# Reading a Nanobody Interface on Arsenate Reductase

The target is arsenate reductase from Actinomycetes.

Target sequence: MEIWHNPRCSKSRAAKQRLDDEGVEYTERRYLDDAPTAEELDHVLTLLGKEPWEIARTKEPAYPKLLEQDRAKWIAHMVANPSLIERPIIIDGDSAHIER

Starting nanobody, numbered sequentially along the chain: QVQLVESGGGLVQVGGSLRLSCVVSGSVSNIILVGWYRQAPGKRREMVADILANGYADYAGSVKGRFTISRDNAKKTSYLQMNNVKPEDTGVYYCRLLTEDDYWGQGTQVTVSS

A model of the two together, with the target as the first chain:
């Protein structure tokens, strides 16, 4: 199990606390400092069943409001600007969800 | 003020080659992609090629294997190398710079003659 964690996000802190309270062994990914590769983000999006623009944080300065909806281009932009990625993401084997 | 200045357009024979250049002047940040689009008479403007900040290049099916997009970040310049040109490549070619804003050049004419 892995959590894509932002310690400055209250929802991300709450999700981490839930995992701690449940005694789950997990890896913490500080995705803002250790950005996913394009392949990693594509895999997580597949597990989420979502397109990249569906999980992009619209209020971020890097939000590409004029970029056409092309999966590969959005993934490339989001790995270069990981603050765009909605958080936290819980990844458990072959499943994933965004916990809000 | 951001400006895009295209050059290299003109007359080229079928099967020939032409290189388009686009120089960005002014200060820009957060570049998403640079691209080349074209518009033939009576047709919509269409993507020809683009390249993202990370080097991922994409091409319209009609130009794959014939055209190459590239960047020189130090010169703030993008290039479209057009090889083996066809009559259907005739049109006005526009460079595009996408950031938070969407910038376009004035266009440069490419005319393919037999």
């Amino acid at each position: 199990m892995e959590i894509w964690h932002n310690p400055r996000c209250s929802k991300s802190r709450a999700a981490k606390q839930r995992l701690d309270d449940e005694g789950v062994e997990y890896t913490e990914r500080r995705y803002l400092d250790d950005a996913p590769t394009a392949e990693e983000l594509d895999h997580v999006l597949t597990l989420l069943g979502k397109e990249p623009w569906e999980i992009a944080r619209t209020k971020e300065p890097a939000y590409p409001k004029l970029l056409e909806q092309d999966r590969a281009k959005w993934i490339a932009h989001m790995v270069a600007n990981p603050s765009l990625i909605e958080r936290p993401i819980i990844i458990d084997g072959d499943s994933a969800h965004i916990e809000r | 003020q951001v400006q895009l200045v295209e050059s290299g357009g003109g007359l080229v024979q079928v099967g020939g080659s032409l290189r388009l250049s686009c120089v960005v002047s002014g200060s820009v940040s957060n570049i998403i992609l640079v691209g080349w689009y074209r518009q033939a008479p009576g047709k919509r403007r269409e993507m020809v090629a683009d390249i993202l900040a990370n080097g991922y290049a994409d091409y319209a099916g009609s130009v794959k294997g014939r055209f190459t997009i590239s960047r020189d970040n130090a010169k703030k310049t993008s290039y479209l190398q057009m090889n083996n040109v066809k009559p259907e490549d005739t049109g006005v070619y526009y460079c595009r710079l996408l950031t938070e804003d969407d910038y376009w050049g004035q266009g440069t004419q490419v005319t393919v003659s037999s």

All structures and outcomes here are computed, not measured: each effect comes from comparing the interface scores that a structure prediction model gives to the designs.

## Isoleucine 32 to tyrosine, leucine 98 to tryptophan, glutamate 100 to aspartate

Q: In the starting design, binder Ile32 (CDR1) packs against target Pro64 and His77, Leu98 (CDR3) against Leu66 and Leu67, and Glu100 (CDR3) only grazes Pro61, Lys65 and Leu66. Does the mutant with all three substitutions lose affinity for the target?

A: Yes, a large loss is predicted. The model no longer places the binder with confidence, so no new contacts can be read. Two larger aromatic side chains may be too bulky for these sites, but the three changes are not separated. The starting design remains the current lead.

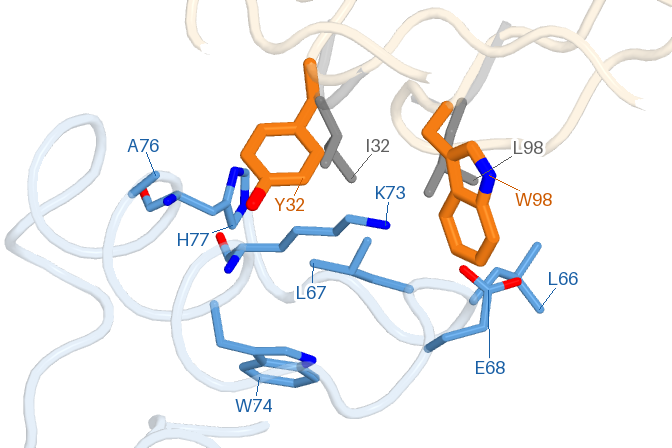
Isoleucine 32 to tyrosine and leucine 98 to tryptophan, old side chains gray, new ones orange and target residues blue, including Leu66, Leu67 and His77, with the mutant laid onto the earlier pose. In every panel, a dashed line is a polar contact in that particular model; the description keeps to bonds found in a majority of the models.

## Tyrosine 56 to asparagine, aspartate 58 to tyrosine

Q: Both residues sit in CDR2. Tyr56 lightly touches target Ala72 and Lys73; Asp58 forms a salt bridge with Lys73 but lies near the like-charged Asp70. Does the binder bind the target better with this pair of substitutions?

A: No, the prediction is far worse. The binding pose becomes unreliable, which leaves the new side chains without interpretable contacts. Losing the salt bridge may contribute, but the pair cannot be untangled. The current lead stands.

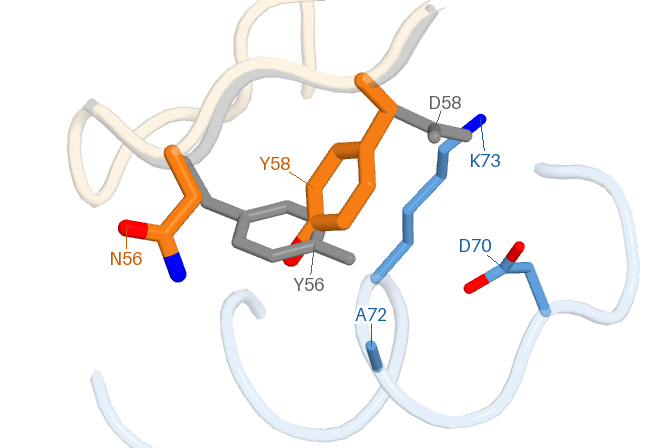
Aspartate 58 to tyrosine and tyrosine 56 to asparagine near target Asp70, Ala72 and Lys73, with the mutant laid onto the earlier pose.

## Tyrosine 56 to phenylalanine, glutamate 100 to methionine, aspartate 102 to glutamate

Q: Tyr56 has its light touch on target Ala72 and Lys73, Glu100 grazes Pro61, Lys65 and Leu66, and Asp102 (CDR3) brushes Leu66. Quick question: do these substitutions make the binder bind the target better?

A: Yes, predicted binding goes up plainly. Met100 now packs against target Ala62, Phe56 has no steady contact, and Glu102 still only brushes Leu66. An uncharged, hydrophobic side chain at 100 probably suits this surface better than glutamate, though the mutant does not isolate it. All three substitutions carry forward into the current lead.

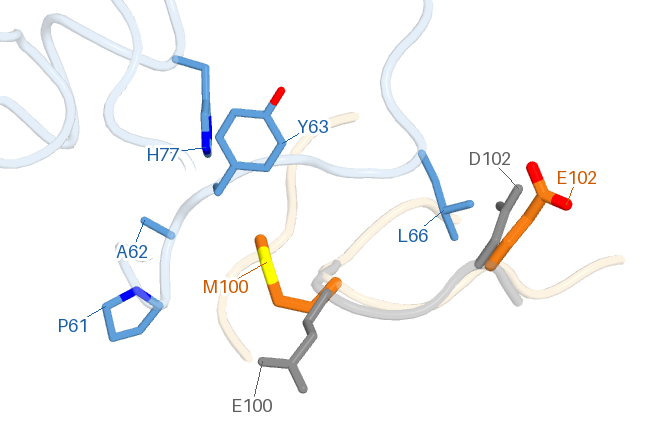
Glutamate 100 to methionine and aspartate 102 to glutamate, with target Pro61, Ala62, Tyr63, Leu66 and His77.

## Aspartate 50 to threonine, leucine 98 to phenylalanine

Q: Asp50 (CDR2) makes a salt bridge with target Lys73, and Leu98 packs on Leu66 and Leu67. Characterise the effect of the two substitutions on binding to the target.

A: Strongly unfavourable: predicted binding suffers badly, and the model finds no dependable pose to inspect. Threonine has no charge to pair with Lys73, a likely handicap, but the change at 98 could also be responsible. Neither substitution is kept.

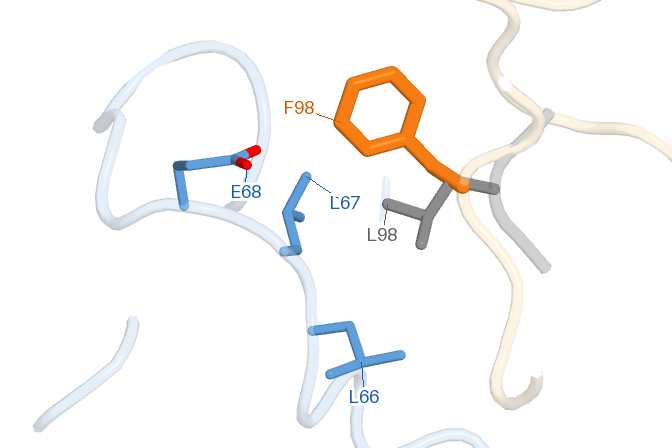
Leucine 98 to phenylalanine near target Leu66, Leu67 and Glu68, with the mutant laid onto the earlier pose.

## Leucine 52 to methionine, methionine 100 to leucine

Q: Leu52 (CDR2) packs on target Lys73, and Met100 packs on Ala62. If both substitutions were made, would you call the result a stronger or weaker binder?

A: Stronger, by a plain predicted margin. Met52 and Leu100 keep the contacts of the residues they replace, while the unchanged Phe56 now packs on target Ala72 and Lys73. That added packing may help, but nothing shows which substitution brings it about. The current lead now carries Met52 and Leu100.

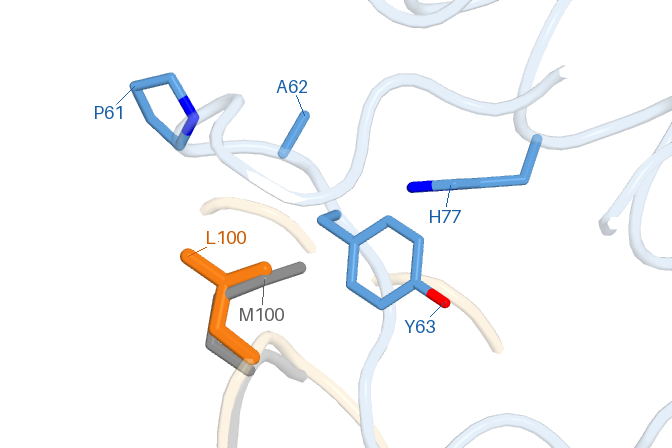
Methionine 100 to leucine, with target Pro61, Ala62, Tyr63 and His77.

## Phenylalanine 56 to proline, aspartate 58 to tyrosine

Q: Phe56 packs on target Ala72 and Lys73. Asp58 still has its salt bridge with Lys73 and its like-charged neighbour Asp70. Is this mutant worse at binding than the current lead?

A: No, it is predicted to be better, again plainly. Pro56 merely grazes Ala76, but the side chain of Tyr58 hydrogen-bonds to the backbone of Ala72 and packs on Ala72 and Lys73. Elsewhere, Asp50 now also packs on Lys73, although it sits near like-charged Glu68, and Met52 reaches Ala76. Tyrosine probably trades a charge pair for packing and a polar contact while removing the repulsion from Asp70. It fared badly earlier beside Asn56, so its surroundings seem to matter. Both substitutions join the current lead.

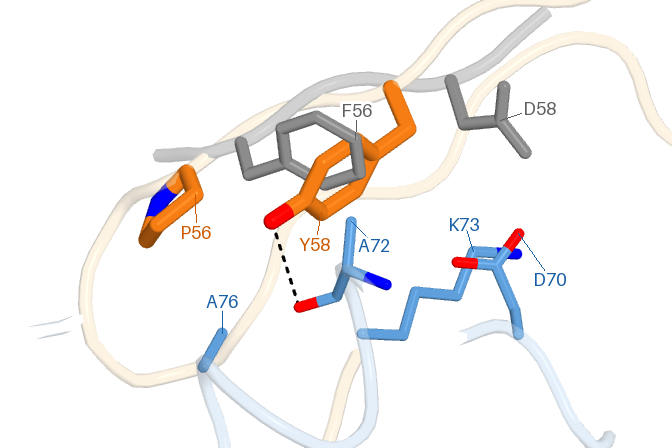
Aspartate 58 to tyrosine and phenylalanine 56 to proline, with target Asp70, Ala72, Lys73 and Ala76.

## Aspartate 50 to valine, methionine 52 to tyrosine

Q: Asp50 packs on and salt-bridges target Lys73, with Glu68 close by; Met52 packs on Lys73, Ala76 and His77. Does the double mutant lose affinity for the target?

A: Yes, a large loss is predicted, and the binder's placement becomes too uncertain to assign contacts. Valine cannot supply the negative charge that pairs with Lys73, which is a plausible cause, though the bulkier residue at 52 arrives with it. The current lead is unchanged.

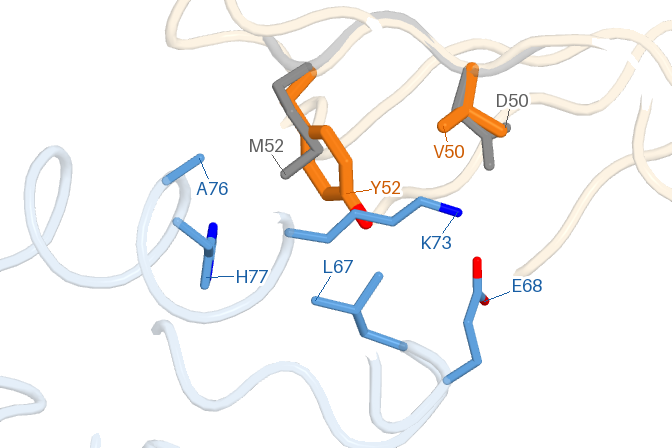
Methionine 52 to tyrosine and aspartate 50 to valine near target Leu67, Glu68, Lys73, Ala76 and His77, with the mutant laid onto the earlier pose.

## Methionine 52 to phenylalanine, leucine 100 to isoleucine, glutamate 102 to lysine

Q: Met52 packs on target Lys73, Ala76 and His77. Leu100 now lightly touches Pro61, Tyr63, Lys65 and Leu66, and Glu102 brushes Leu66. Does the binder bind the target better with these substitutions?

A: No, much worse by prediction. No trustworthy pose survives, so the contacts cannot say which change does the harm. Rigid, aromatic phenylalanine may fit less well than flexible methionine at 52. The lead keeps its own residues.

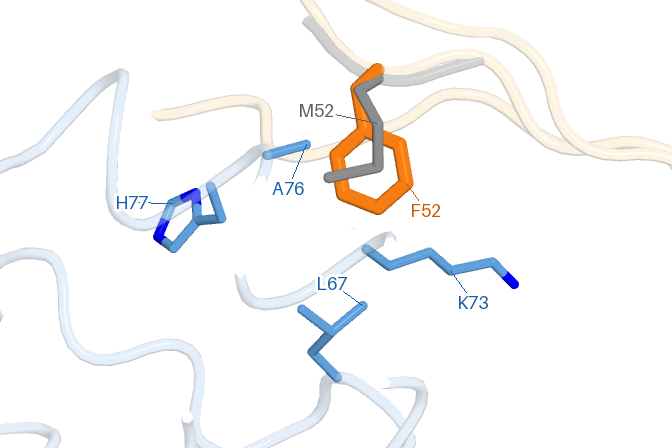
Methionine 52 to phenylalanine near target Leu67, Lys73, Ala76 and His77, with the mutant laid onto the earlier pose.

## Methionine 52 to leucine, tyrosine 58 to aspartate

Q: Met52 packs on target Lys73, Ala76 and His77; Tyr58 packs on Ala72 and Lys73 and hydrogen-bonds to the backbone of Ala72. Quick question: does returning both positions to their starting residues make the binder bind the target better?

A: No, it is predicted to bind worse, a plain drop but not a collapse. Leu52 packs only on Lys73. Asp58 regains its salt bridge with Lys73 and its proximity to Asp70, while Asp50 loses its packing on Lys73. The narrower packing probably costs more than the recovered charge pair returns. Met52 and Tyr58 stay.

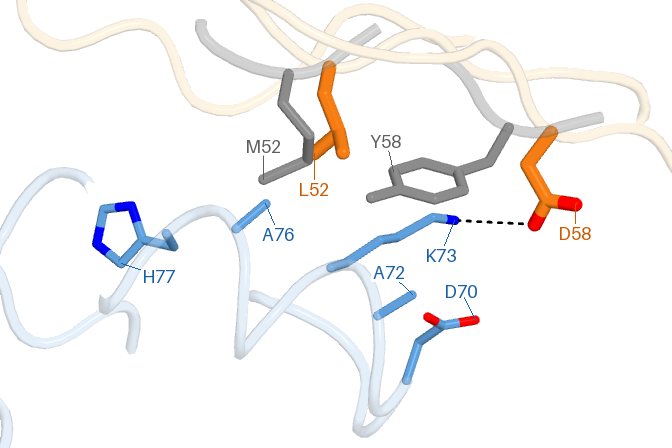
Tyrosine 58 to aspartate and methionine 52 to leucine, with target Asp70, Ala72, Lys73, Ala76 and His77.

## Leucine 98 to tyrosine, leucine 100 to arginine

Q: Leu98 packs on target Leu66 and Leu67, and Leu100 grazes Pro61, Tyr63, Lys65 and Leu66. Characterise the effect of the pair on binding to the target.

A: Unfavourable, and heavily so in the prediction; the pose is not reliable enough to read. Arginine puts a positive charge near target Lys65, a likely source of repulsion, though the change at 98 may matter as much. The lead is retained.

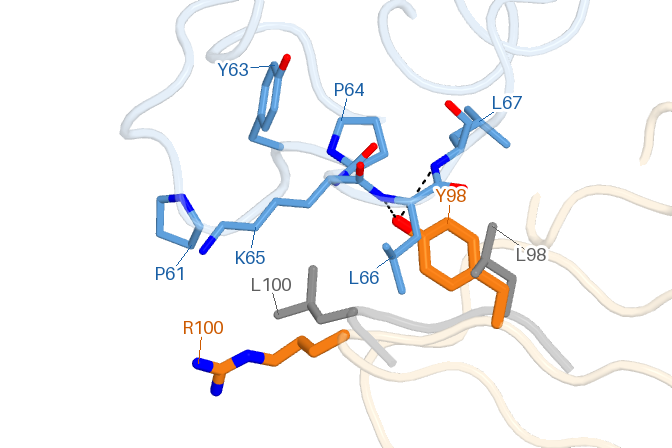
Leucine 98 to tyrosine and leucine 100 to arginine, with target Pro61, Tyr63, Pro64, Lys65, Leu66 and Leu67.

## Isoleucine 32 to valine, leucine 33 to valine, leucine 100 to serine

Q: Ile32 packs on target Pro64, Leu67 and His77; its CDR1 neighbour Leu33 lightly touches Leu67 and Lys73; Leu100 has its light contacts around Pro61 to Leu66. If all three substitutions were made, would you call the result a stronger or weaker binder?

A: Far weaker, as modelled. The binder shifts on the target: Val32 packs on Ala38 and Glu39, Val33 brushes Asp42, and Ser100 brushes Ala72. All three side chains are smaller, so the original site may be held less firmly. None is adopted.

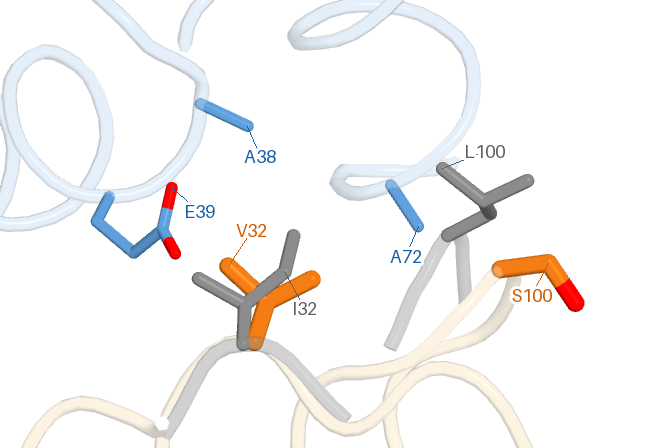
Isoleucine 32 to valine and leucine 100 to serine, with target Ala38, Glu39 and Ala72 and the old binder laid onto the new pose.

## Aspartate 50 to histidine, proline 56 to leucine

Q: Asp50 salt-bridges target Lys73 and lies near Glu68; Pro56 only grazes Ala76. Is this mutant worse at binding than the current lead?

A: Yes, far worse by prediction, with no settled pose from which to take contacts. Histidine lacks aspartate's negative charge, so the loss of the Lys73 pairing is a reasonable suspect, but leucine 56 is not ruled out. The lead holds.

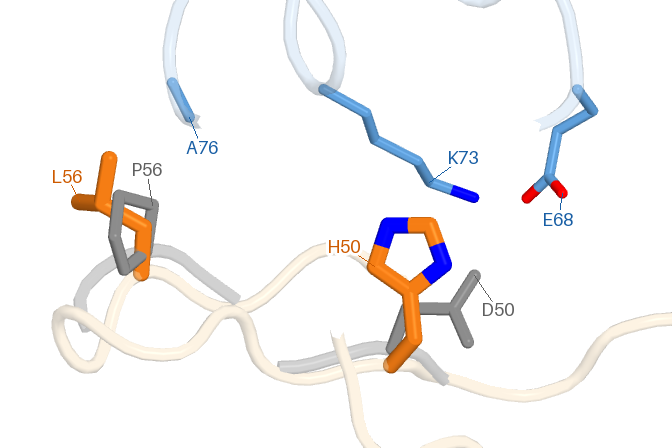
Aspartate 50 to histidine and proline 56 to leucine near target Glu68, Lys73 and Ala76, with the mutant laid onto the earlier pose.

## Asparagine 54 to arginine, leucine 100 to valine

Q: The side chain of Asn54 (CDR2) hydrogen-bonds to the backbone of target Ala76, and the residue packs on Ala80. Leu100 keeps its light loop contacts. Does the double mutant lose affinity for the target?

A: Yes, and the predicted loss is large. The model cannot dock this version convincingly. Arginine is much longer than asparagine and charged, which may not suit a site beside small alanines, but valine 100 shares the blame. Asn54 and Leu100 remain.

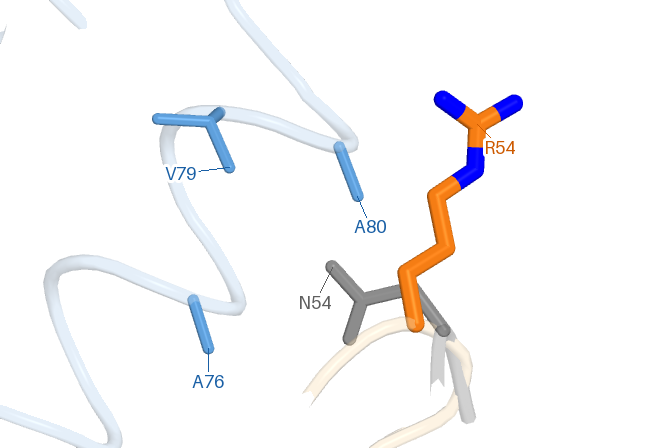
Asparagine 54 to arginine near target Ala76, Val79 and Ala80, with the mutant laid onto the earlier pose.

## Asparagine 54 to aspartate, leucine 98 to alanine, leucine 100 to glycine

Q: Asn54 has its hydrogen bond to the Ala76 backbone and its packing on Ala80, Leu98 packs on target Leu66 and Leu67, and Leu100 touches the loop lightly. Does the binder bind the target better with these substitutions?

A: No, far worse is expected, and the interface is too poorly defined to examine. Alanine and glycine remove much of the hydrophobic bulk facing the loop, a likely weakness, while the added charge at 54 is a further unknown. Nothing carries over.

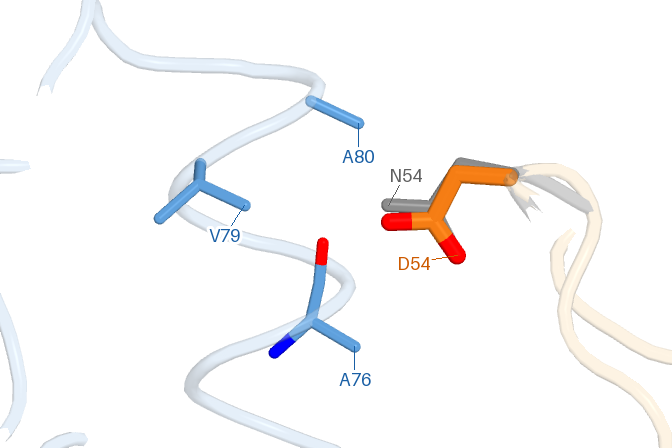
Asparagine 54 to aspartate near target Ala76, Val79 and Ala80, with the mutant laid onto the earlier pose.

## Tyrosine 58 to lysine, leucine 100 to tyrosine, aspartate 101 to isoleucine

Q: Tyr58 packs on target Ala72 and Lys73 and hydrogen-bonds to the Ala72 backbone; Leu100 grazes the loop; Asp101 (CDR3) brushes Leu66. Quick question: do these substitutions make the binder bind the target better?

A: No, predicted binding drops sharply, and the docked position can't be trusted. Lysine 58 would bring a positive charge towards target Lys73, which probably hurts, though two CDR3 changes accompany it. The lead continues as before.

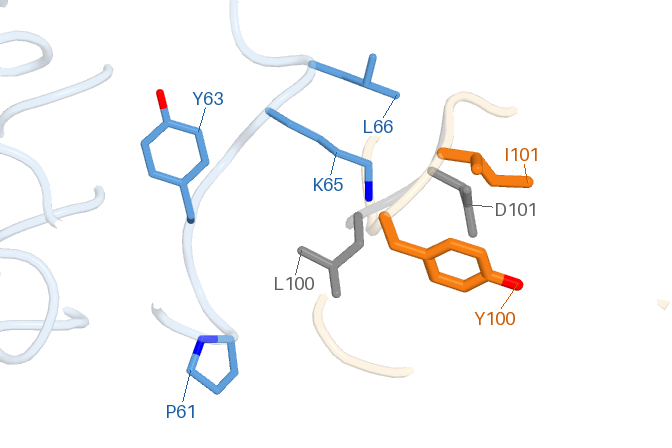
Leucine 100 to tyrosine and aspartate 101 to isoleucine near target Pro61, Tyr63, Lys65 and Leu66, with the mutant laid onto the earlier pose.

## Aspartate 50 to asparagine, leucine 98 to proline, aspartate 101 to threonine

Q: Asp50 salt-bridges target Lys73, Leu98 packs on Leu66 and Leu67, and Asp101 brushes Leu66. Characterise the effect of this triple change on binding to the target.

A: Unfavourable: binding is predicted to suffer greatly, with no pose firm enough to interpret. Asparagine is close to aspartate in size but uncharged, so the lost charge may matter; the other two changes prevent a clean verdict. The lead is kept.

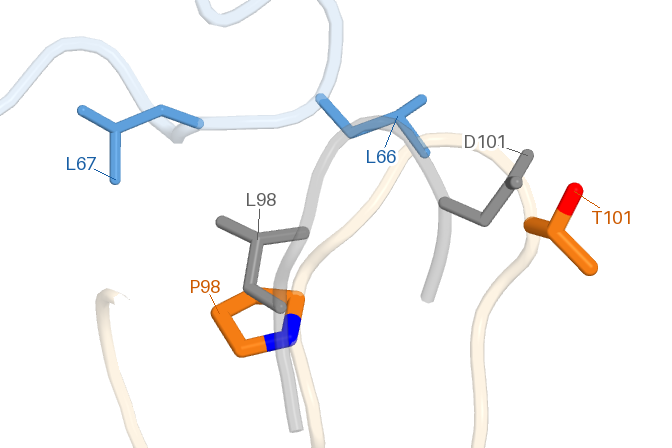
Leucine 98 to proline and aspartate 101 to threonine near target Leu66 and Leu67, with the mutant laid onto the earlier pose.

## Aspartate 50 to asparagine, proline 56 to glycine

Q: Asp50 pairs with target Lys73, while Pro56 merely grazes Ala76. If both substitutions were made, would you call the result a stronger or weaker binder?

A: Much weaker, according to the prediction, and again without a usable pose. Losing the charge opposite Lys73 is the likelier cause, given how little Pro56 touches, but glycine's flexibility could also play a part. Asp50 and Pro56 stay.

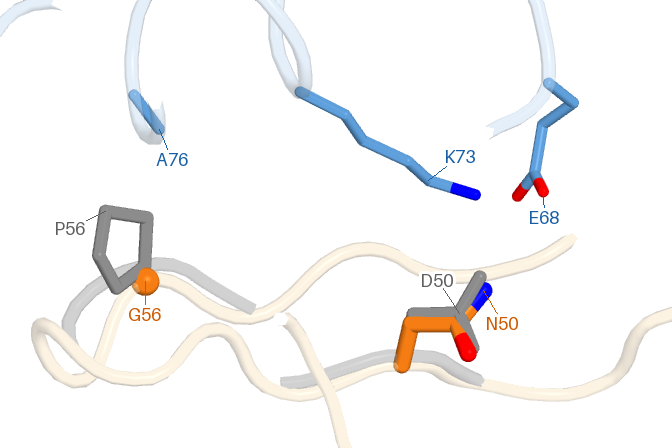
Aspartate 50 to asparagine and proline 56 to glycine near target Glu68, Lys73 and Ala76, with the mutant laid onto the earlier pose.

## Isoleucine 32 to histidine, leucine 100 to phenylalanine

Q: Ile32 packs on target Pro64, Leu67 and His77, and Leu100 lightly touches Pro61, Tyr63, Lys65 and Leu66. Is this mutant worse at binding than the current lead?

A: Yes, far worse by prediction. His32 still packs on Pro64 and His77 but not Leu67, and Phe100 packs on Pro61. Such modest contact changes do not explain so large a drop. The lead is unchanged.

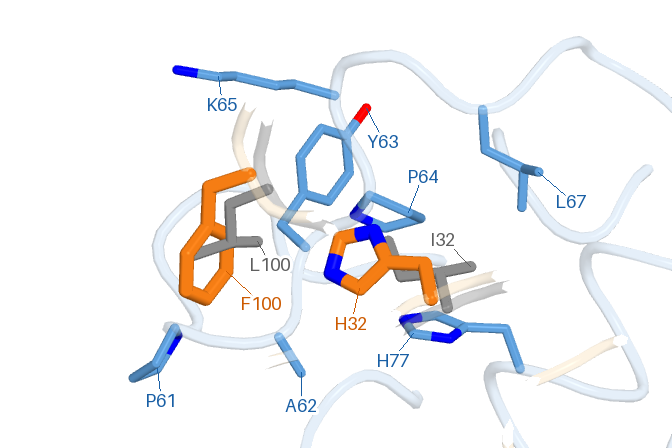
Isoleucine 32 to histidine and leucine 100 to phenylalanine, with target Pro61, Ala62, Tyr63, Pro64, Lys65, Leu67 and His77.

## The best design and what this target wants

The overall best is the lead set by proline 56 and tyrosine 58. It differs from the start by Met52, Pro56, Tyr58, Leu100 and Glu102, and is predicted to bind far better.

Final nanobody: QVQLVESGGGLVQVGGSLRLSCVVSGSVSNIILVGWYRQAPGKRREMVADIMANGPAYYAGSVKGRFTISRDNAKKTSYLQMNNVKPEDTGVYYCRLLTLDEYWGQGTQVTVSS

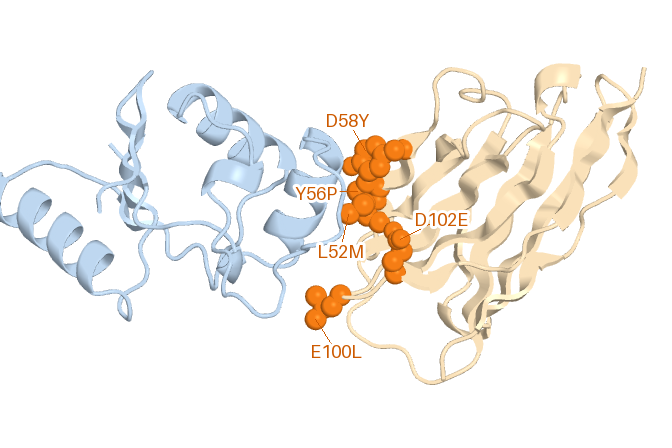
The whole final complex, target pale blue and binder pale orange, with side chains that differ from the start as orange spheres.

The predictions favor a binder that bridges the target's helix from Ala72 to Ala80 and its loop from Pro61 to Glu68. Opposite the helix, they favor a negative charge at 50 for Lys73: every uncharged or histidine replacement fared far worse, though always alongside another change. Methionine suits 52, where tyrosine and phenylalanine came with large losses. Asparagine suits 54, and both charged replacements accompanied collapses. Tyrosine suits 58 when proline sits at 56, but not in every background.

Facing the loop, they favor medium-sized hydrophobic residues: isoleucine at 32 and leucine at 98, where every replacement tried coincided with a large loss. Leucine also suits 100, yet hydrophobicity alone is not enough there, since isoleucine, valine and phenylalanine all appeared in failing mutants. Arg96, never varied, holds a salt bridge with target Glu68 and is sensibly left alone.

What to avoid, on this evidence, is removing the charge at 50, placing positive charge near Lys65 or Lys73, and enlarging or trimming Leu98. Most substitutions were tested in company, so these remain predicted tendencies rather than proven rules.